Target, a Streptomyces alpha-amylase inhibitor: MRRFMRSTIVVSVAALAVAASGSAQAESQDDAGSRLAAPDCVTFSADWRYTFVTNDCSDTLTVKVVYRDGTDVPCRLAPPKALITFPGYGTSGNEVLGVDVC

Starting binder, a nanobody (VHH): EVQLVESGGGTVQPGGSLRLSCEVSGTSVIILAMGWDRQAPGKQRELVATIFSDGELDYADSVKGRFAISRDKDKNTVYLEMNNLKPEDTAVYYCDVMWPPVGGRVIRESWGQGTQVTVSS

Folding the sequences together gives this model.
């Protein structure tokens, strides 16, 4: 009958699983017609009659203006350095919220 | 300086037709959009029709199917064909022209003299 602990340190070899990073596909682009804010290189300026949209990006984009009242406008082609025009916000309390890629 | 001269207004009976013209005179301006607005006495100014820089057209719902905007690029002239006119179309019609911002400022000659359209029964 002999007391005394002998601590045996068992070093477990942890196998690190290799994380596969191949699951970044399929969400590269939203569906057409989904709201997708234009890049910061697309800018706008609006008044009651017209909204100006400038594409200072290097790529051609298809864009539309977003209005507070939900007014729907066609998507329009904006080549690099293009200045295109859309309807303004009118006189009935509407507002231009921004520009989306479509 | 850019000047806008509207013409072609007049008095017509309901169901009548008119053709408005707007001549844009001036030098060295790139015109991005042209259109027509109207204002009846005691009412807010209303957008009527627009022809945009890429040739897209926009109309107020109240005039769709009755009015047609067109542009003669060779003459810097915009037209408004108004058909099936109604008493509620009575207003002063103004030509509107848009050109690019210069130094962050927007230049617009939305104040031609206007042309009166009166539709009386």
């Amino acid at each position: 009958m002999r007391r005394f602990m002998r601590s045996t340190i068992v070093v477990s070899v942890a196998a690190l699983a290799v994380a596969a990073s191949g699951s970044a596909q399929a969400e590269s682009q939203d569906d057409a017609g989904s709201r997708l804010a234009a890049p910061d290189c697309v800018t706008f300026s609006a008044d009651w009659r017209y909204t100006f949209v400038t594409n200072d990006c290097s790529d051609t984009l298809t864009v539309k203006v977003v209005y507070r009242d939900g007014t729907d406008v066609p998507c329009r082609l904006a080549p690099p350095k293009a200045l295109i025009t859309f309807p303004g916000y009118g006189t009935s309390g509407n507002e231009v919220l921004g520009v989306d890629v479509c | 300086e850019v000047q806008l001269v509207e013409s072609g207004g007049g008095t017509v009976q309901p169901g009548g037709s008119l053709r408005l013209s707007c001549e844009v005179s001036g030098t060295s301006v790139i015109i991005l959009a042209m259109g027509w607005d109207r204002q009846a006495p005691g009412k807010q100014r209303e957008l009527v029709a627009t022809i945009f820089s890429d040739g897209e057209l926009d109309y107020a719902d109240s005039v769709k199917g009755r009015f047609a905007i067109s542009r003669d690029k060779d003459k810097n002239t915009v037209y408004l064909e108004m058909n099936n006119l109604k008493p509620e179309d009575t207003a002063v019609y103004y030509c509107d022209v848009m050109w690019p911002p210069v130094g962050g400022r927007v230049i617009r000659e939305s104040w031609g003299q206007g042309t009166q359209v009166t539709v009386s029964s």

The site on the target is a patch of strands bearing Tyr50, Phe52, Arg76, Leu83 and Thr85 to Pro87, bordered by loop residues including Asp47, Trp48, Arg49 and Thr91. The nanobody meets it with all three CDRs and part of its framework. Numbering runs sequentially along each chain, without an antibody scheme. Every structure and binding effect described here is computed, not measured.

The first mutant, D58E in CDR2, leaves predicted affinity essentially unchanged. Glutamate rests against the target's Pro87 just as aspartate does, so the extra methylene appears to add nothing.

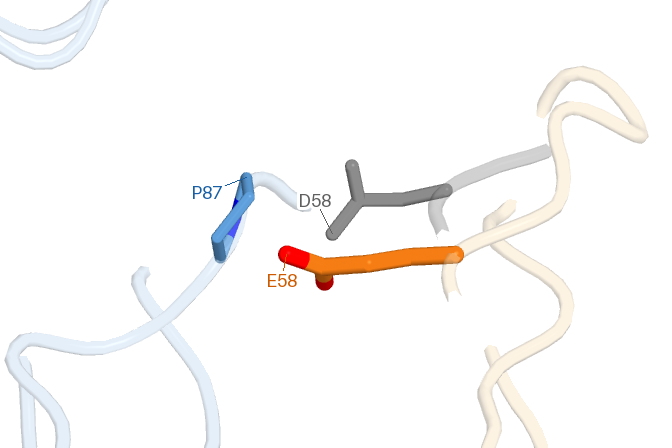
D58E beside target Pro87, with the old side chain gray, the new one orange and target residues blue. These views use one predicted model apiece and draw its polar contacts as dashes; the discussion ignores those that don't recur across predictions.

F52S, also in CDR2, is predicted to impair binding. The binder's Phe52 lies across the target's Tyr50, Arg76, Thr85, Phe86 and Pro87. A small polar serine is unlikely to cover that surface, but the mutant has no reliable pose in which to check.

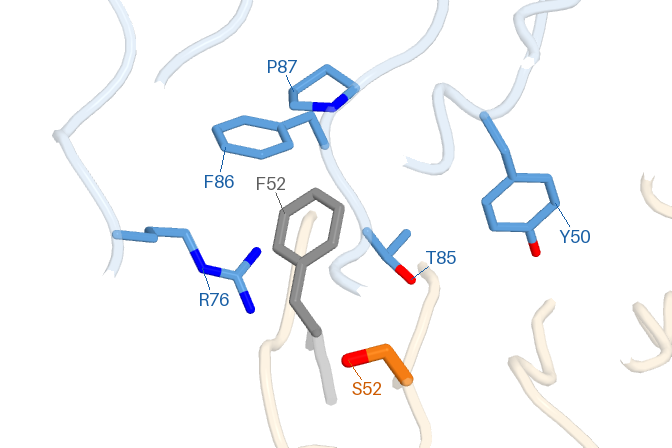
F52S with target Tyr50, Arg76, Thr85, Phe86 and Pro87.

Next door, S53D has a neutral predicted effect. Neither side chain makes steady contact with the target, and a few contacts shift elsewhere without evident consequence.

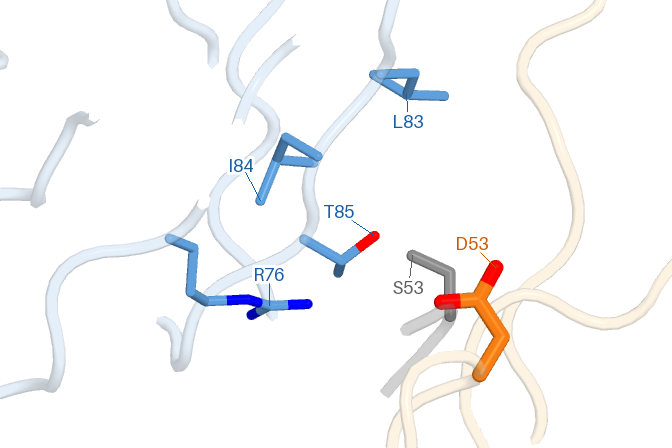
S53D with target Arg76, Leu83, Ile84 and Thr85.

G35F in CDR1 together with T50D in CDR2 is disfavored by the calculation. The binder's Gly35 only grazes the target's Arg49 and Tyr50, while its Thr50 hydrogen-bonds to that arginine. The mutant cannot be placed with confidence, and the two replacements cannot be judged separately.

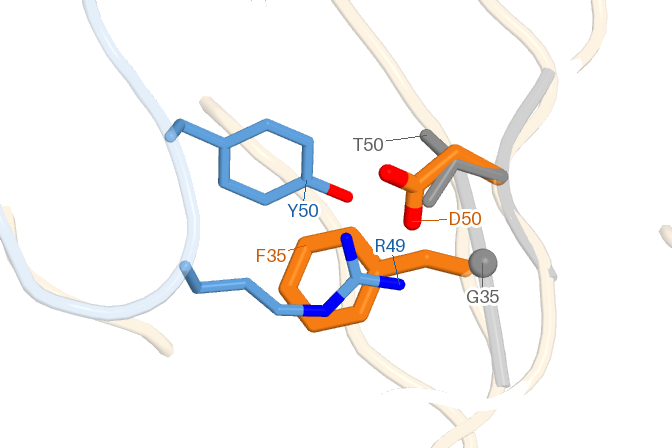
G35F and T50D laid onto the earlier pose, with target Arg49 and Tyr50.

With M98A in CDR3, predicted affinity rises, and this mutant becomes the running best. Alanine still touches the target's Tyr50 and Phe52, although the binder's Arg108 stops packing against target Arg49 and Tyr50. A short side chain may fit more easily against the rings, but the contacts show no clear gain.

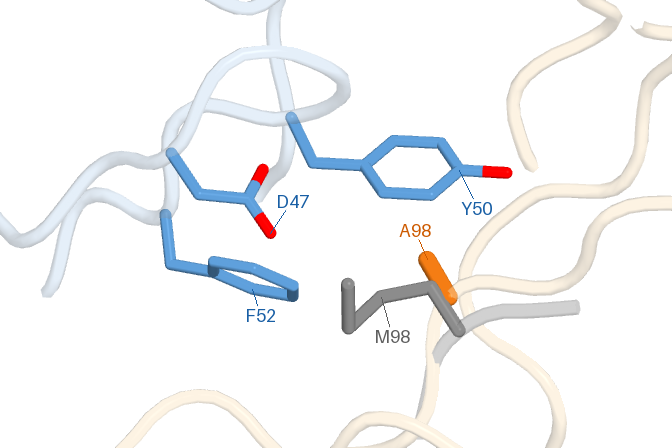
M98A with target Asp47, Tyr50 and Phe52.

The predicted effect of D54W in CDR2 is negative. Aspartate both packs against the target's Arg76 and forms a salt bridge with it, whereas tryptophan only packs. The lost charge pair is the likely cost, and the return of the binder's Arg108 contacts does not make up for it.

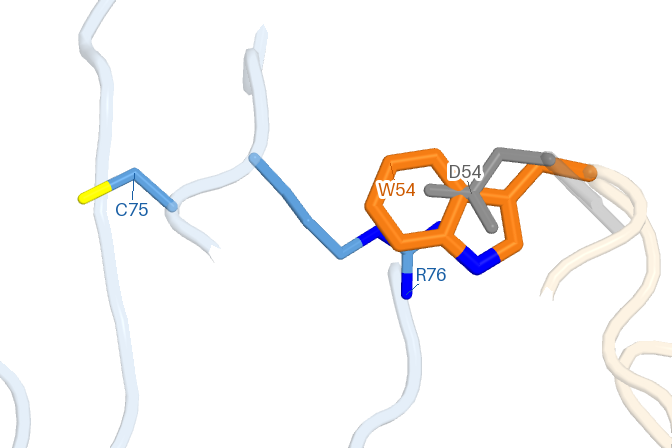
D54W with target Cys75 and Arg76.

S53D paired with E109I in CDR3 is predicted to improve binding, and both are carried forward. Position 53 still has no steady partner, but where Glu109 had none either, isoleucine lies against the target's Asp47, Tyr50 and Phe52. The pose shifts, bringing the binder's Ile107 onto target Phe52 and taking its Pro101 off target Leu83. S53D alone was neutral, albeit before M98A, which points to the isoleucine. It plausibly covers the aromatic rings while removing a negative charge near target Asp47.

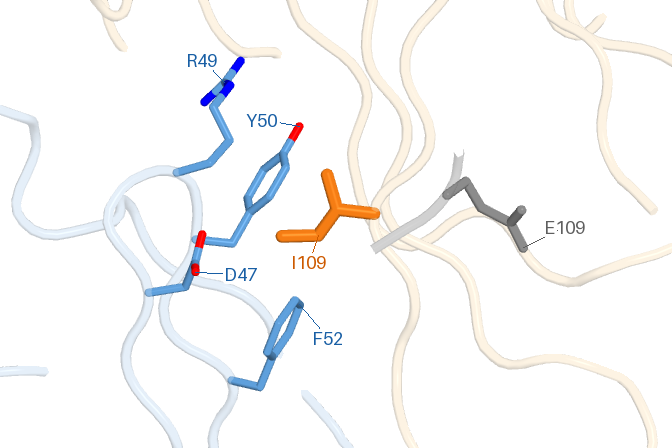
E109I with target Asp47, Arg49, Tyr50 and Phe52, the old binder laid onto the new pose.

Predicted affinity falls sharply with T50V. Valine is nearly the same shape as threonine and still packs on the target's Tyr50, but it has no hydroxyl to hydrogen-bond with target Arg49. Some packing by the binder's Leu47 and Asp54 also goes. The comparison suggests that this polar contact matters a good deal.

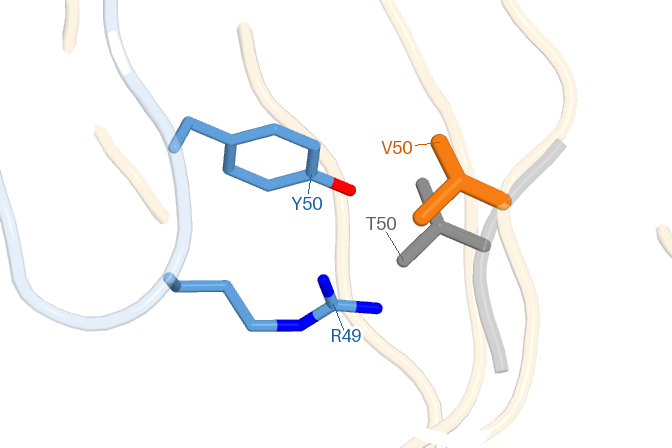
T50V with target Arg49 and Tyr50.

L32K in CDR1 is favored by the calculation and joins the running best. Lysine keeps the leucine's packing against the target's Leu83 and adds a hydrogen bond to that residue's backbone. A long aliphatic stem with a donor at its tip seems well suited to doing both jobs.

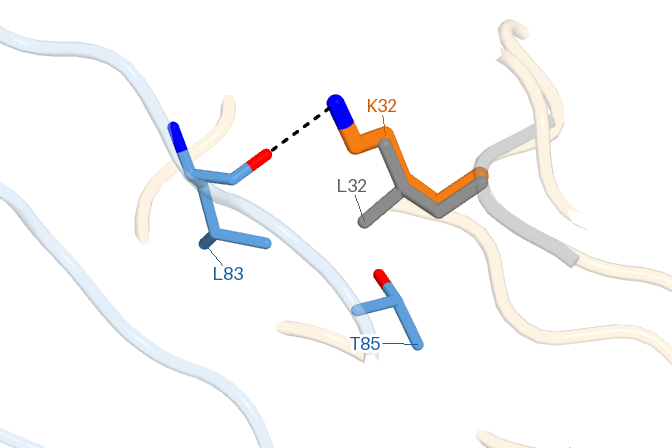
L32K with target Leu83 and Thr85.

P100M in CDR3 has a positive predicted effect, so it too is kept. Neither residue touches the target steadily, and the contacts do not explain the gain. Removing a proline might let the loop settle differently, but that is conjecture.

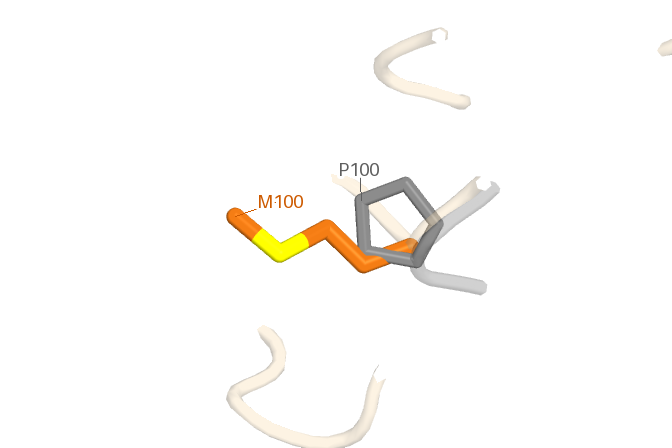
P100M, with no target residue close enough to be drawn.

F52A makes no appreciable difference to predicted binding, and the running best keeps its phenylalanine. The ring's broad contact shrinks to a brush with the target's Arg76 and Thr85. Target Thr85 also loses a backbone hydrogen bond with the binder's Lys32 and gains packing from its Ala33. Serine fared worse here in the starting design, but the ring is evidently dispensable in this background.

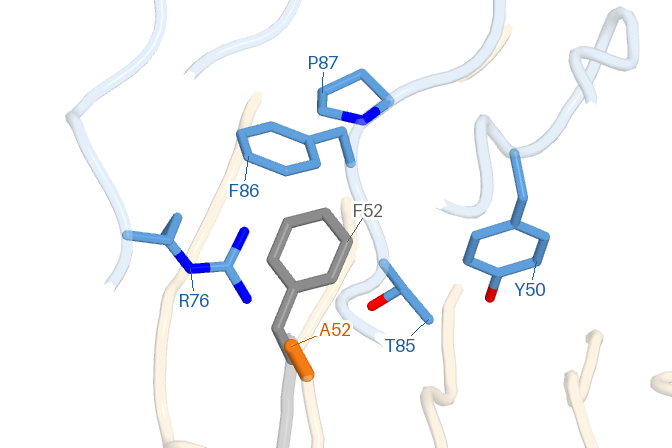
F52A with target Tyr50, Arg76, Thr85, Phe86 and Pro87.

Together, G35D and T50S are predicted to impair binding severely. The binder's Asp35 packs against and hydrogen-bonds to the target's Tyr50, while its Ser50 holds none of threonine's contacts. Target Arg49 also loses its salt bridge with binder Asp37 and its backbone hydrogen bond with binder Ala49. The disruption around that arginine probably outweighs the new bonds, though either replacement could be responsible.

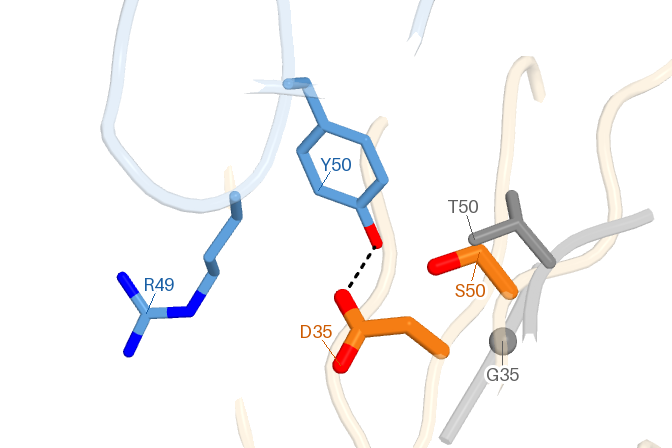
G35D and T50S with target Arg49 and Tyr50.

G35N on its own is strongly disfavored by the calculation. Where glycine hardly reaches the target, the mutant packs on target Tyr50 and makes a backbone hydrogen bond with it. Yet the binder's Asp37 and Ala49 again lose their bonds to target Arg49, as though a side chain at 35 pries the neighboring contacts apart.

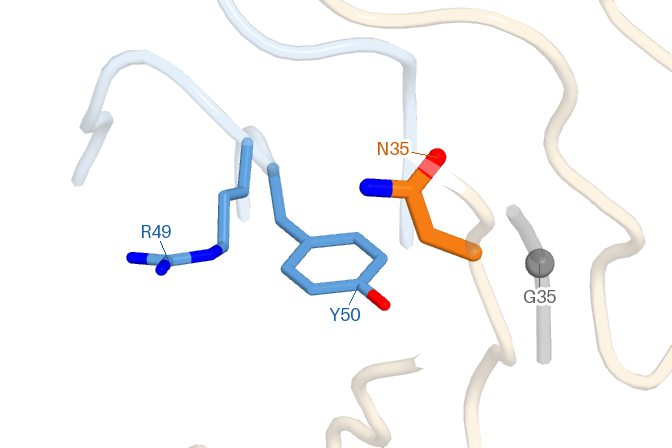
G35N with target Arg49 and Tyr50.

With F52L, predicted affinity falls. Leucine keeps only the target's Thr85 from among the ring's partners, and a new salt bridge from binder Asp53 to target Arg76 does not compensate. Since alanine is tolerated, lost surface alone cannot be the reason. The branched side chain may fit awkwardly, but the contacts do not settle it.

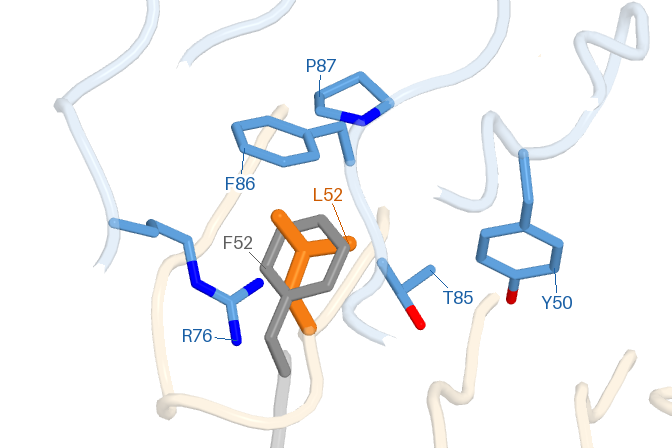
F52L with target Tyr50, Arg76, Thr85, Phe86 and Pro87.

For A33T in CDR1, the predicted effect is negative. Threonine keeps alanine's contact with the target's Tyr50 and adds packing and a hydrogen bond to target Thr85. However, the binder's Lys32 loses its packing on target Leu83 and its backbone hydrogen bond with Thr85, so the larger residue seems to gain at its neighbor's expense.

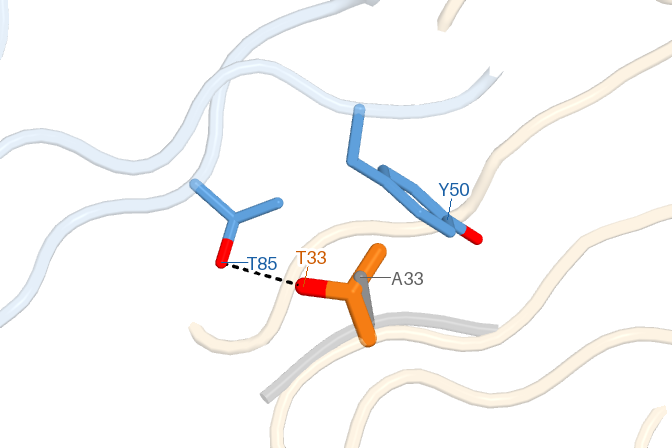
A33T with target Tyr50 and Thr85.

Combining A33I with D96L in CDR3 makes predicted affinity fall steeply. Isoleucine extends position 33 from the target's Tyr50 onto its Phe52 and Thr85. Leucine still touches that tyrosine but gives up Asp96's hydrogen bond to it, along with the salt bridge to target Arg49, and the pose shifts. Crowding and lost polar bonds are both plausible causes that this mutant cannot separate.

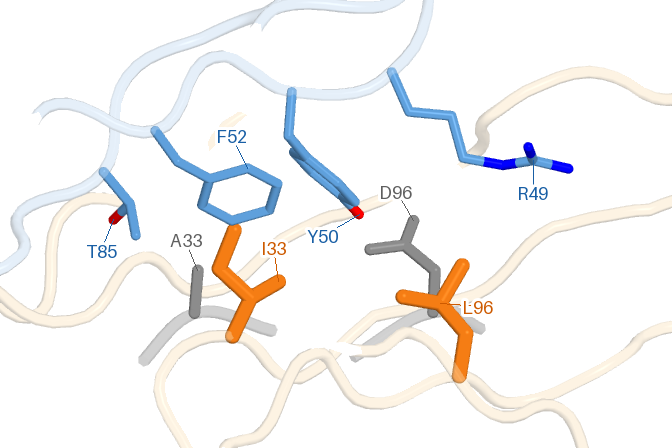
A33I and D96L with target Arg49, Tyr50, Phe52 and Thr85.

G35F, now tested alone, has a strongly negative predicted effect. The ring packs against the target's Arg49, but the pose moves. The binder's Lys32 loses its hydrogen bonds with target Leu83 and Thr85, and its Ala33 leaves target Tyr50. There appears to be no room for the ring in the previous arrangement.

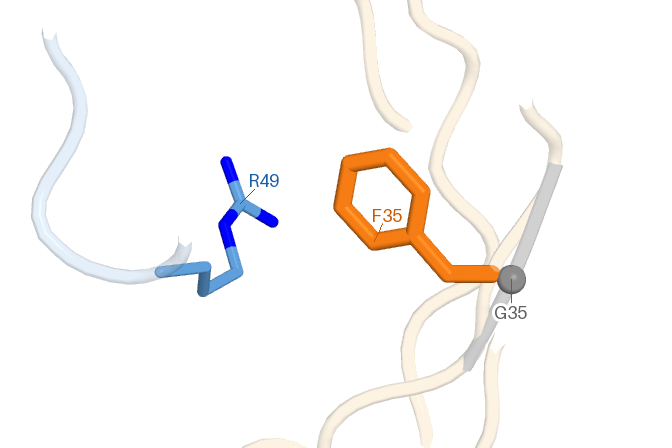
G35F with target Arg49, the old binder laid onto the new pose.

D96Y is predicted to impair binding greatly. Tyrosine packs on the target's Arg49 but makes neither aspartate's salt bridge to it nor the hydrogen bond to target Tyr50. The pose shifts, and the same contacts of binder Lys32 and Ala33 are lost. Like the mutant containing leucine here, this suggests that the position needs a compact carboxylate.

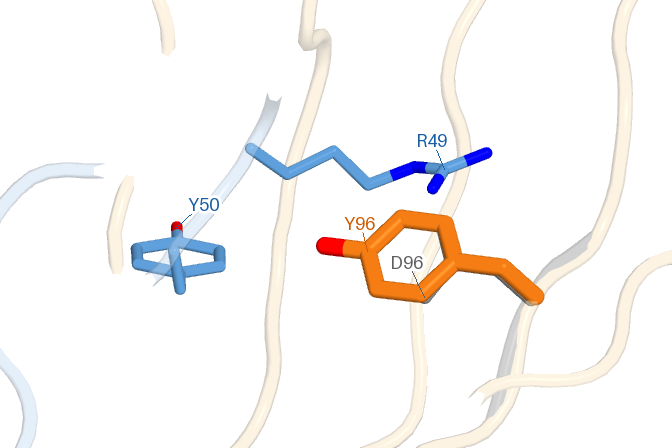
D96Y with target Arg49 and Tyr50, the old binder laid onto the new pose.

G35D by itself brings a large fall in predicted affinity. Aspartate packs against and hydrogen-bonds to the target's Tyr50, but backbone hydrogen bonds are lost between binder Ala49 and target Arg49 and between binder Lys32 and target Thr85. This replacement could therefore account for the earlier result without T50S. Acid, amide and aromatic side chains all fare badly at 35, which points to lack of space.

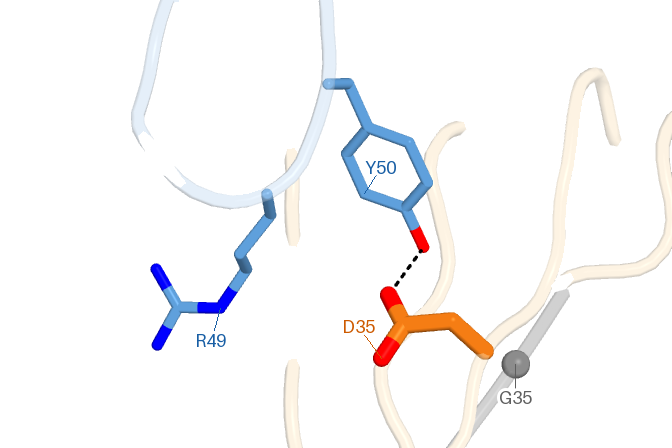
G35D with target Arg49 and Tyr50, the old binder laid onto the new pose.

The best design overall carries L32K, S53D, M98A, P100M and E109I. Its predicted binding is far better than that of the starting nanobody, and its interface is modelled with confidence.

Final sequence: EVQLVESGGGTVQPGGSLRLSCEVSGTSVIIKAMGWDRQAPGKQRELVATIFDDGELDYADSVKGRFAISRDKDKNTVYLEMNNLKPEDTAVYYCDVAWMPVGGRVIRISWGQGTQVTVSS

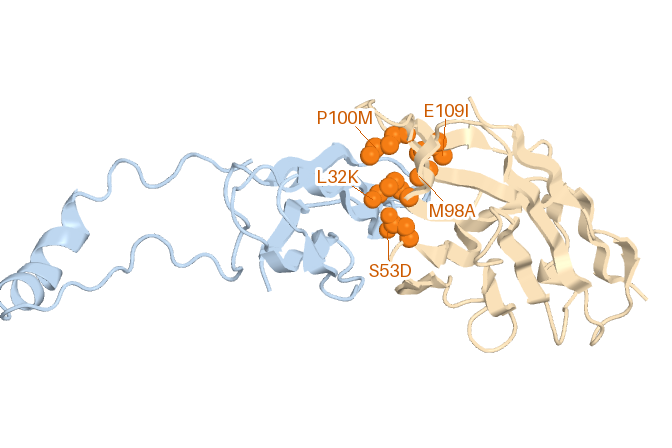
The final complex, with the target pale blue, the binder pale orange and the side chains that differ from the start as orange spheres.

The predictions favor a binder built around the target's Arg49 and Tyr50. On the binder, that means Asp96 and Thr50 supplying polar bonds, supported by the Asp37 salt bridge and the Ala49 backbone, with glycine at 35 and alanine at 33 leaving room for a close approach. The target's Tyr50 and Phe52 are best met by aliphatic side chains, small at binder position 98 and apparently larger at 109. Target Arg76 favors an acid at binder 54, and target Leu83 a lysine at binder 32 that can reach its backbone. Binder position 52 accepts phenylalanine or alanine better than leucine or serine, 53 and 58 tolerate the changes tried, and methionine at 100 is favored for no visible reason. The calculation argues against adding bulk at binder positions 33 and 35, or trading the polar groups at 50, 54 and 96 for hydrophobic ones, even where the replacement makes new contacts of its own.